Side-chain swaps in a nanobody against a DUF2187 domain-containing protein

The target is a DUF2187 domain-containing protein.

Target sequence: MKIGKIEIKEGDKIRFMIGIRIFIGTIKQITEYNDVIVEDLLGNIIAFKPRNAKFIQLLTEEEWNRILERYNQNKK

Starting nanobody: QVQLQESGGGLVQAGGSLRLSCAASGSISSIEFMGWYRQAPGKEREFVAGIFSDGNTIYADSVKGRFTISRDNDTVYLQMNSLKPEDTAVYYCAASTLRGNVGSLEGIYWGQGTQVTVSS

The predicted pose of the binder on its target:
């Protein structure tokens, strides 16, 4: 699926904004109706349409691993 | 438990420049995102620009090429060039953290805002 200058697929790690809220997760599915289904770090499922996002950013493996590292460091 | 202090707003002529600053204090090691939002009278607050802890930046389409966000330690700057009357708004600094076991960027902290007025 193309979104402006980027192409997204299942397994991609993304950061995106809906309204003023920022979300981070793994793309689990892209539906035939262009719904993007994302699982966050807790396993919550978030669905969005790309046209409703203020931005969508692909994360490299290195960027994703740094986010995971910081997430695990901030756990109790 | 993050406090944000903005500065640098003011009145400027169209085509002019301003630089906003936002200093973060408190529990700043957990900050994953800092950015700027703005709100004009009678409108909803909208995203302007942001910077992540990994240095990646993102901009609203309306400000791309004119505004630059940067970070120096716990202070974030917004350089605003080629200002237009439609840029007139209260500009808010914001910071978001990764919450405990929650993977979303939540816990949005806001500054008190600084007025930017661009005259024609």
């Amino acid at each position: 699926m193309k979104i402006g200058k980027i192409e997204i697929k299942e397994g991609d790690k993304i950061r995106f904004m809906i309204g003023i809220r920022i979300f981070i997760g793994t793309i689990k599915q892209i539906t035939e109706y262009n719904d993007v289904i994302v699982e966050d770090l807790l396993g919550n499922i978030i669905a969005f349409k790309p046209r409703n996002a203020k931005f969508i950013q692909l994360l490299t493996e290195e960027e994703w691993n740094r986010i995971l590292e910081r997430y695990n460091q901030n756990k109790k | 438990q993050v406090q944000l202090q903005e500065s640098g707003g003011g009145l400027v002529q169209a085509g002019g420049s301003l630089r906003l600053s936002c200093a973060a204090s408190g529990s700043i090691s957990s900050i994953e995102f800092m950015g700027w939002y703005r709100q004009a009278p009678g409108k909803e607050r909208e995203f302007v620009a942001g910077i992540f802890s990994d240095g990646n930046t993102i901009y609203a389409d309306s400000v791309k090429g004119r505004f630059t966000i940067s970070r120096d330690n716990d202070t974030v700057y917004l350089q605003m060039n080629s200002l237009k009357p439609e840029d007139t708004a209260v500009y808010y600094c914001a910071a978001s953290t990764l919450r405990g076991n929650v993977g979303s960027l939540e816990g949005i902290y806001w500054g008190q805002g600084t007025q930017v007025t661009v005259s024609s």

Nothing here is measured in a binding experiment; every structure and outcome is a computed prediction.

The first variant swaps the binder's leucine 105 to methionine in CDR3 (numbering runs sequentially along each chain), and predicted binding is about the same. Leu105 rests against target Ile22 and Ile24 and shares a backbone hydrogen bond with Ile22. Met105 instead lies against target Phe23, with a backbone bond to Arg21. Contacts elsewhere also come and go, so gains and losses may cancel. The starting design remains the running best.

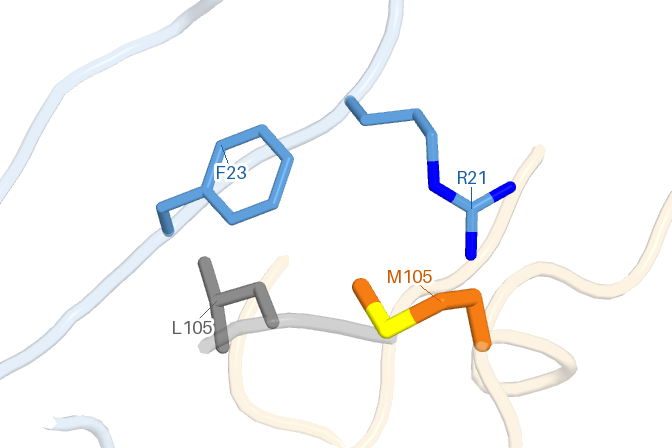
Leucine 105 to methionine near target Arg21 and Phe23, with the old side chain gray, the new one orange and target residues blue. Only one of the repeated predictions is pictured each time, with dashes for its possible hydrogen bonds; the discussion ignores those that don't recur across predictions.

Swapping serine 53 to tyrosine in CDR2 is predicted to strengthen binding. The small serine only grazes Arg70, on a target helix, whereas the tyrosine settles against it. An aromatic ring offers a broad face to arginine's long chain and flat charged tip, which plausibly explains the gain. Tyr53 is carried forward.

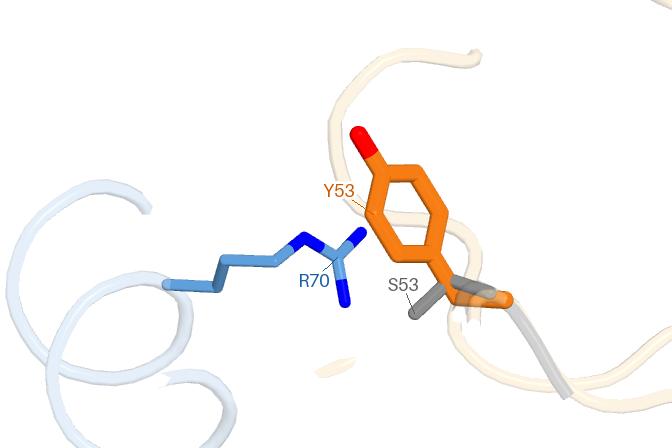
Serine 53 to tyrosine, shown with target Arg70.

The next variant combines tyrosine 53 to glutamine with leucine 98 to aspartate in CDR3, and predicted binding is much weaker. In the running best, both original residues lean on target Arg70, and Leu98 also meets target Tyr71. The variant cannot be placed reliably, so its contacts are unknown. Aspartate might seem a good partner for arginine, but losing two packing surfaces may cost more than a charge can repay. Neither swap can be blamed alone, and neither is kept.

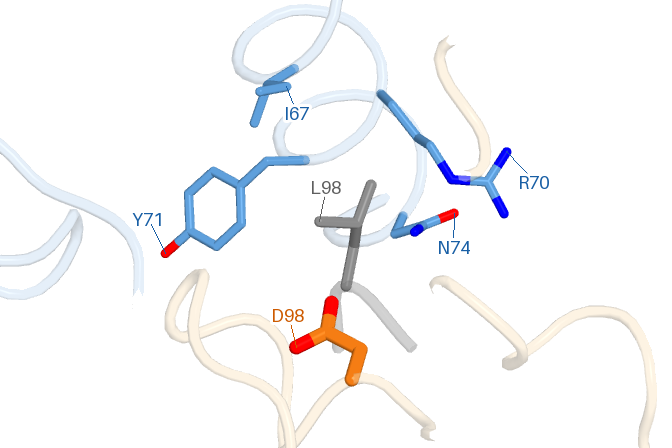
Leucine 98 to aspartate, with target Ile67, Arg70, Tyr71 and Asn74.

Two CDR3 swaps, serine 104 to glycine and glycine 107 to tyrosine, give a variant that is superior by the score. Ser104 brushes target Ile22, while Gly104 brushes target Asp40 and Leu42. Tyr107 just reaches target Arg21, where Gly107 has no lasting contact. Elsewhere, binder Ser29 gains a hydrogen bond to target Asn74, and binder Phe52 leaves target Phe55. Such light contacts at the swapped sites explain little, and a change in loop shape may contribute. Both swaps join the running best, with their separate effects unknown.

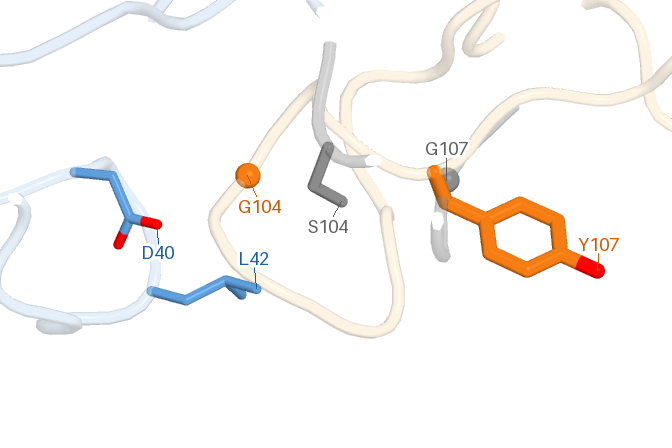
Serine 104 to glycine and glycine 107 to tyrosine, with target Asp40 and Leu42.

Changing glycine 104 to leucine is predicted to weaken binding greatly. The leucine replaces glycine's faint contacts with packing against target Leu41 and Tyr71, and binder Phe52 returns to target Phe55. These added contacts do not account for the result. Perhaps the loop needs a small or flexible residue here and accommodates leucine only with strain. Gly104 stays.

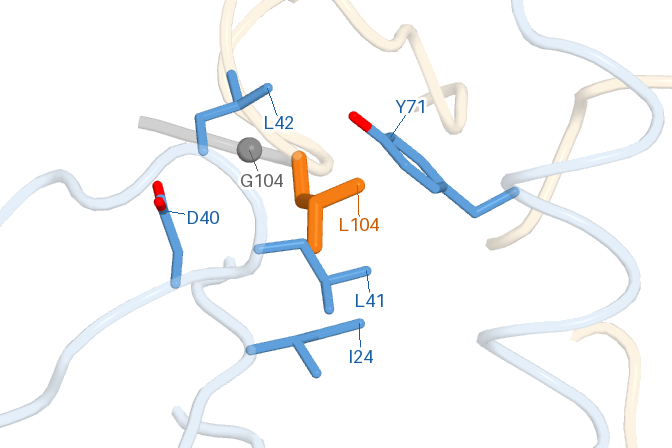
Glycine 104 to leucine among target Ile24, Asp40, Leu41, Leu42 and Tyr71.

With threonine 97 to phenylalanine in CDR3, predicted binding is stronger. Neither residue touches the target consistently, so the effect appears indirect. The neighboring binder Leu98 gains packing against target Ile67 and a backbone hydrogen bond to Asn74, and binder Gly103 now bonds backbone to backbone with target Leu41. CDR1 gives up some contacts with target Arg70 and Asn74. The ring may brace CDR3 in a better-fitting shape. Phe97 enters the running best.

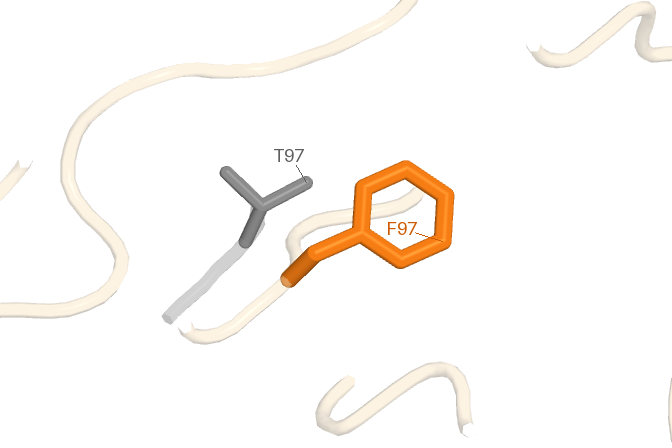
Threonine 97 to phenylalanine, with no target residue near enough to draw.

A swap of isoleucine 108 to threonine, also in CDR3, is far inferior by the score. Ile108 sits against Ile20 in a target loop, and the smaller, polar threonine loses that contact. CDR3 also loses backbone hydrogen bonds to target Arg21, Leu41 and Asn74, despite new contacts with Asn74 elsewhere. The pairing of two nonpolar side chains may help anchor the whole loop. Ile108 is retained.

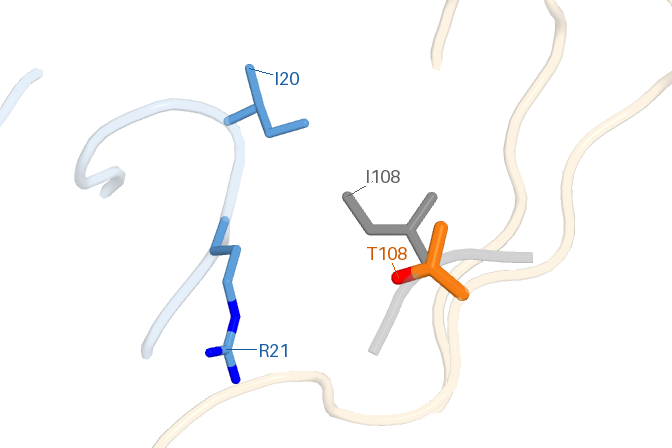
Isoleucine 108 to threonine, beside target Ile20 and Arg21.

In CDR1, changing isoleucine 28 to threonine makes predicted binding much weaker. Neither side chain holds a contact with the target, so there is no direct explanation. Binder Glu106, however, loses its contacts with target Arg21 and Ile22. Ile28 may support the arrangement of the binder's own loops, and it stays in place.

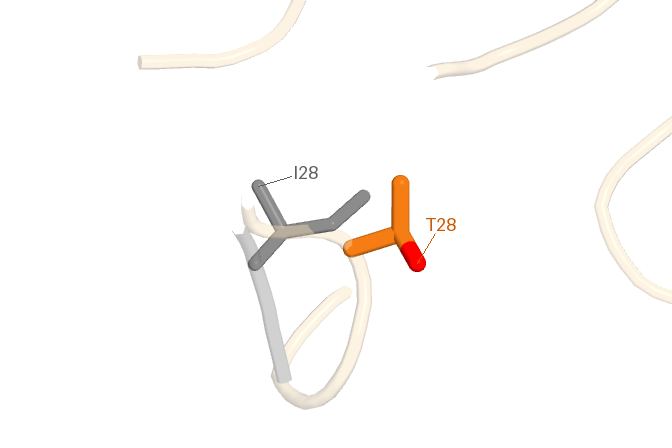
Isoleucine 28 to threonine, with no target residue within drawing range.

Next door, serine 29 to phenylalanine is predicted to weaken binding. Serine's hydrogen bond to target Asn74 gives way to a ring lying against the same residue, probably a poorer match for a polar amide. Binder Leu105 and Glu106 also lose backbone bonds to target Ile22 and Arg21, respectively, so the cost may not be purely local. The swap is dropped.

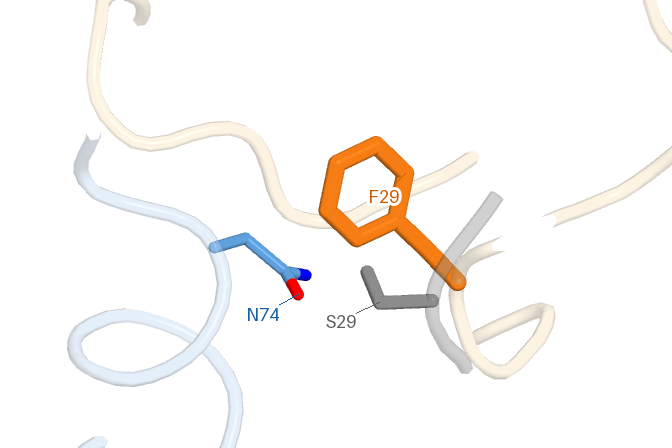
Serine 29 to phenylalanine, shown with target Asn74.

The variant with isoleucine 58 to alanine in CDR2 is inferior by the score. Both residues contact target Phe55, but alanine's methyl group presumably covers less of the ring. Binder Glu106 again lets go of target Arg21 and Ile22, and new contacts with target Met17, Gln57 and Glu63 apparently fail to compensate. The running best keeps Ile58.

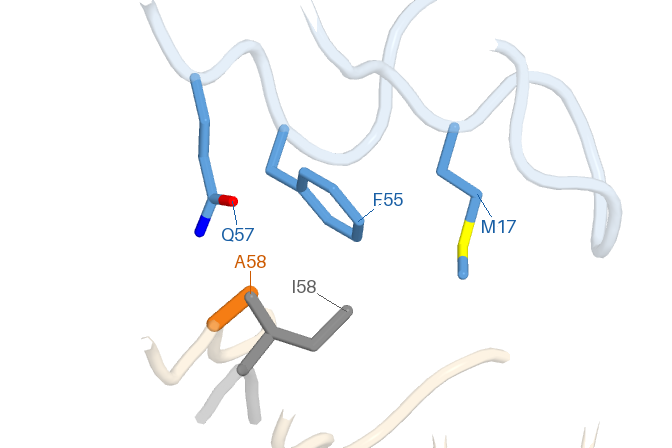
Isoleucine 58 to alanine, with target Met17, Phe55 and Gln57.

Pairing phenylalanine 33 to isoleucine in CDR1 with isoleucine 58 to methionine gives far weaker predicted binding. Position 33 still meets target Ile22, and position 58 still meets target Phe55, yet CDR3 loses backbone bonds to target Arg21, Leu41 and Asn74. Both replacements are nonpolar, which suggests that shape matters as well as greasiness. Their effects cannot be separated, and both are discarded.

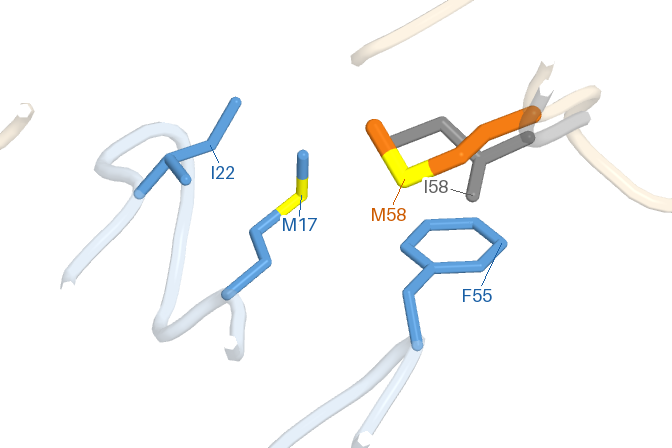
Isoleucine 58 to methionine, with target Met17, Ile22 and Phe55.

Swapping isoleucine 108 to histidine is predicted to weaken binding sharply. Histidine makes a hydrogen bond to the backbone of target Ile20 in place of isoleucine's packing. Binder Leu105 loses its backbone bond with target Ile22, and binder Glu106 loses contacts with target Arg21. As with threonine, a more polar residue seems a poor substitute here, even when it finds a partner. The running best is unchanged.

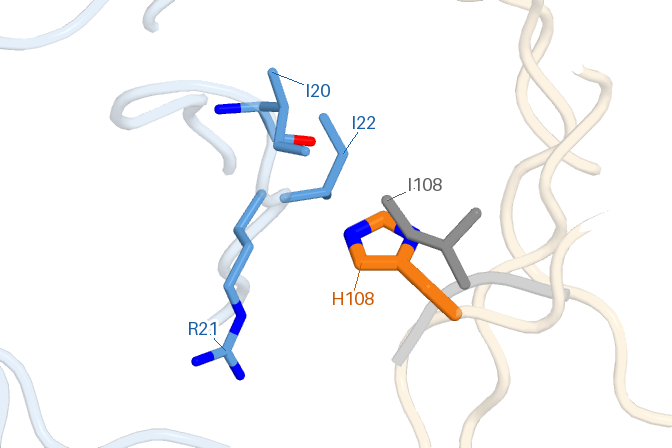
Isoleucine 108 to histidine, beside target Ile20, Arg21 and Ile22.

Glycine 103 to aspartate, in CDR3, is far inferior by the score. Gly103 bonds to the backbone of target Leu41, whereas Asp103 keeps no regular contact. Binder Leu105 and Glu106 lose their backbone bonds to the target strand too, although binder Glu32 gains a salt bridge with target Arg15. Glycine allows close approaches and backbone angles that other residues resist, and the loop may need that freedom. Gly103 remains.

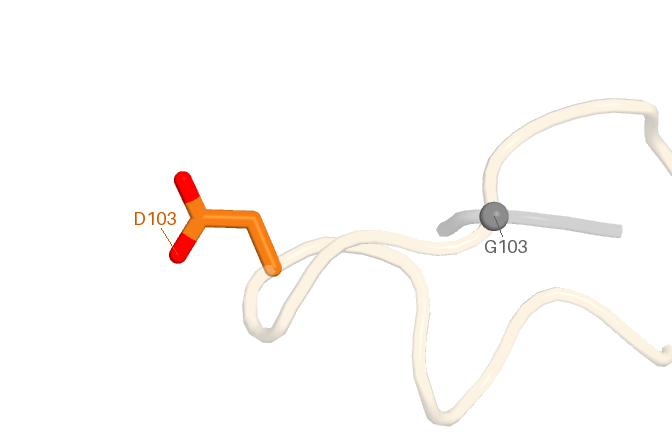
Glycine 103 to aspartate, with no target residue close enough to show.

When arginine 99 to asparagine accompanies isoleucine 108 to histidine in CDR3, predicted binding is much weaker. Position 99 only skims target Tyr71 in either form. His108 gives up the packing on target Ile20, this time with no hydrogen bond in return, and binder Glu106 loses contacts with target Arg21 and Ile22. Since the histidine alone is already very costly, this says little about Asn99. Neither swap is adopted.

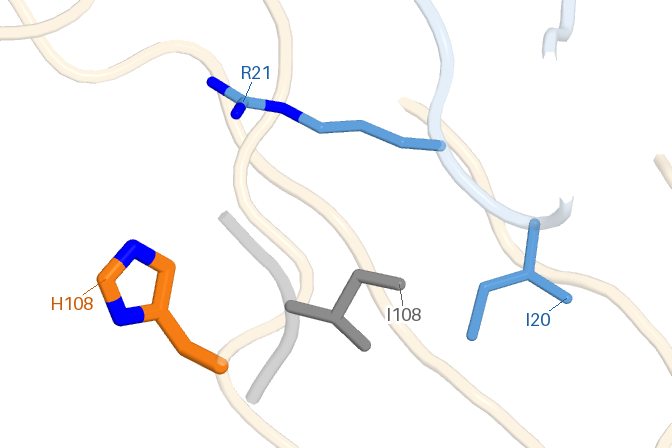
Isoleucine 108 to histidine, shown with target Ile20 and Arg21.

Changing glycine 103 to phenylalanine is predicted to weaken binding greatly. The ring lies against target Asp40, but the backbone bond to target Leu41 disappears, along with contacts from binder Glu106 to target Arg21, Ile22 and Phe23. A charged residue and an aromatic one fare similarly here, which points to the loss of glycine itself as the likely cause. The glycine is kept.

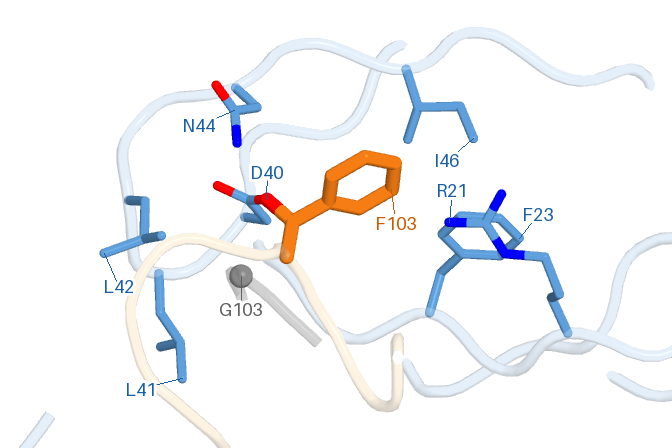
Glycine 103 to phenylalanine, with target residues including Arg21, Phe23, Asp40 and Leu41.

A variant carrying phenylalanine 52 to leucine in CDR2 and leucine 105 to asparagine in CDR3 is far inferior by the score. In the running best, Phe52 presses against target Arg15 and Ile22, while Leu105 both packs against Ile22 and bonds to its backbone. The prediction yields no trustworthy arrangement for the variant. Thinning the nonpolar cover of Ile22 is a plausible cause, though either swap could dominate. Both are set aside.

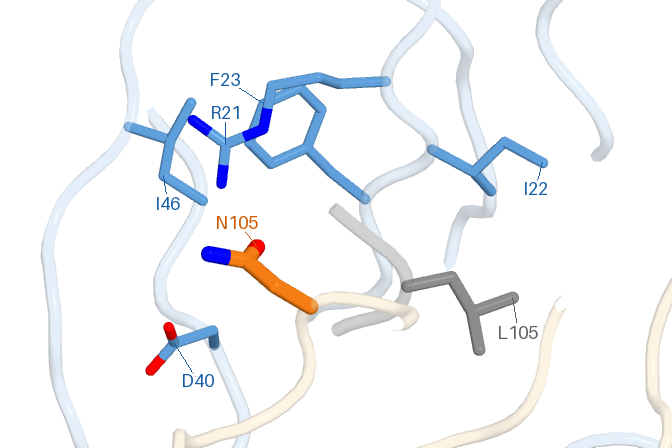
Leucine 105 to asparagine, with target Arg21, Ile22, Phe23, Asp40 and Ile46.

With glutamate 32 to threonine in CDR1 and asparagine 101 to glutamine in CDR3, predicted binding is much weaker. Glu32 forms a salt bridge with target Arg70, while Asn101 scarcely reaches target Leu42. The variant's position on the target is too uncertain to assign contacts. Neutral threonine cannot replace the salt bridge, which makes it the likelier cause, but that swap is not tested alone. The running best stands.

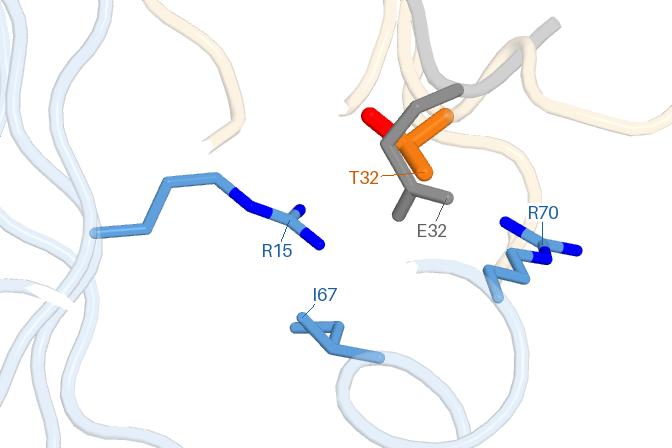
Glutamate 32 to threonine, with target Arg15, Ile67 and Arg70.

The best design overall carries serine 53 to tyrosine, threonine 97 to phenylalanine, serine 104 to glycine and glycine 107 to tyrosine. Its predicted binding is far stronger than that of the starting nanobody, and its interface is modelled with confidence.

Final sequence: QVQLQESGGGLVQAGGSLRLSCAASGSISSIEFMGWYRQAPGKEREFVAGIFYDGNTIYADSVKGRFTISRDNDTVYLQMNSLKPEDTAVYYCAASFLRGNVGGLEYIYWGQGTQVTVSS

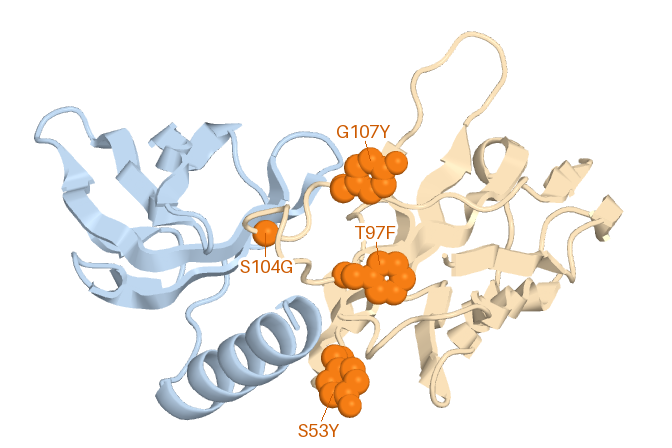
The whole final complex, with the target pale blue, the binder pale orange and the side chains that differ from the start as orange spheres.

The predictions favor a binder that covers this target's exposed nonpolar residues with well-fitting nonpolar side chains. Binder Phe33, Phe52 and Leu105 gather around target Ile22, binder Phe47 and Ile58 meet target Phe55, and binder Tyr37, Ile108 and Trp110 surround target Ile20. Methionine is tolerated at 105 in the starting design, but alanine at 58 and polar residues at 108 are disfavored.

Along the target helix, the favored design offers Arg70 an aromatic ring at binder position 53 and an acid at 32. It also places binder Leu98 against target Ile67 and Tyr71, and a small hydrogen-bonding residue at binder position 29 beside target Asn74.

The predictions also favor a CDR3 whose backbone can pair with the target's, with binder Gly103 at target Leu41 and binder Leu105 and Glu106 at target Ile22. The neighboring bond from Glu106 to target Arg21 disappears in many inferior variants. Glycines at binder positions 103 and 104 are preferred, with Tyr107 arriving alongside the latter, as are Phe97 and Ile28, which seem to act without steadily touching the target. The swaps to avoid are those that add bulk at these glycines, remove nonpolar support, or gain a local contact while disturbing the backbone pairing.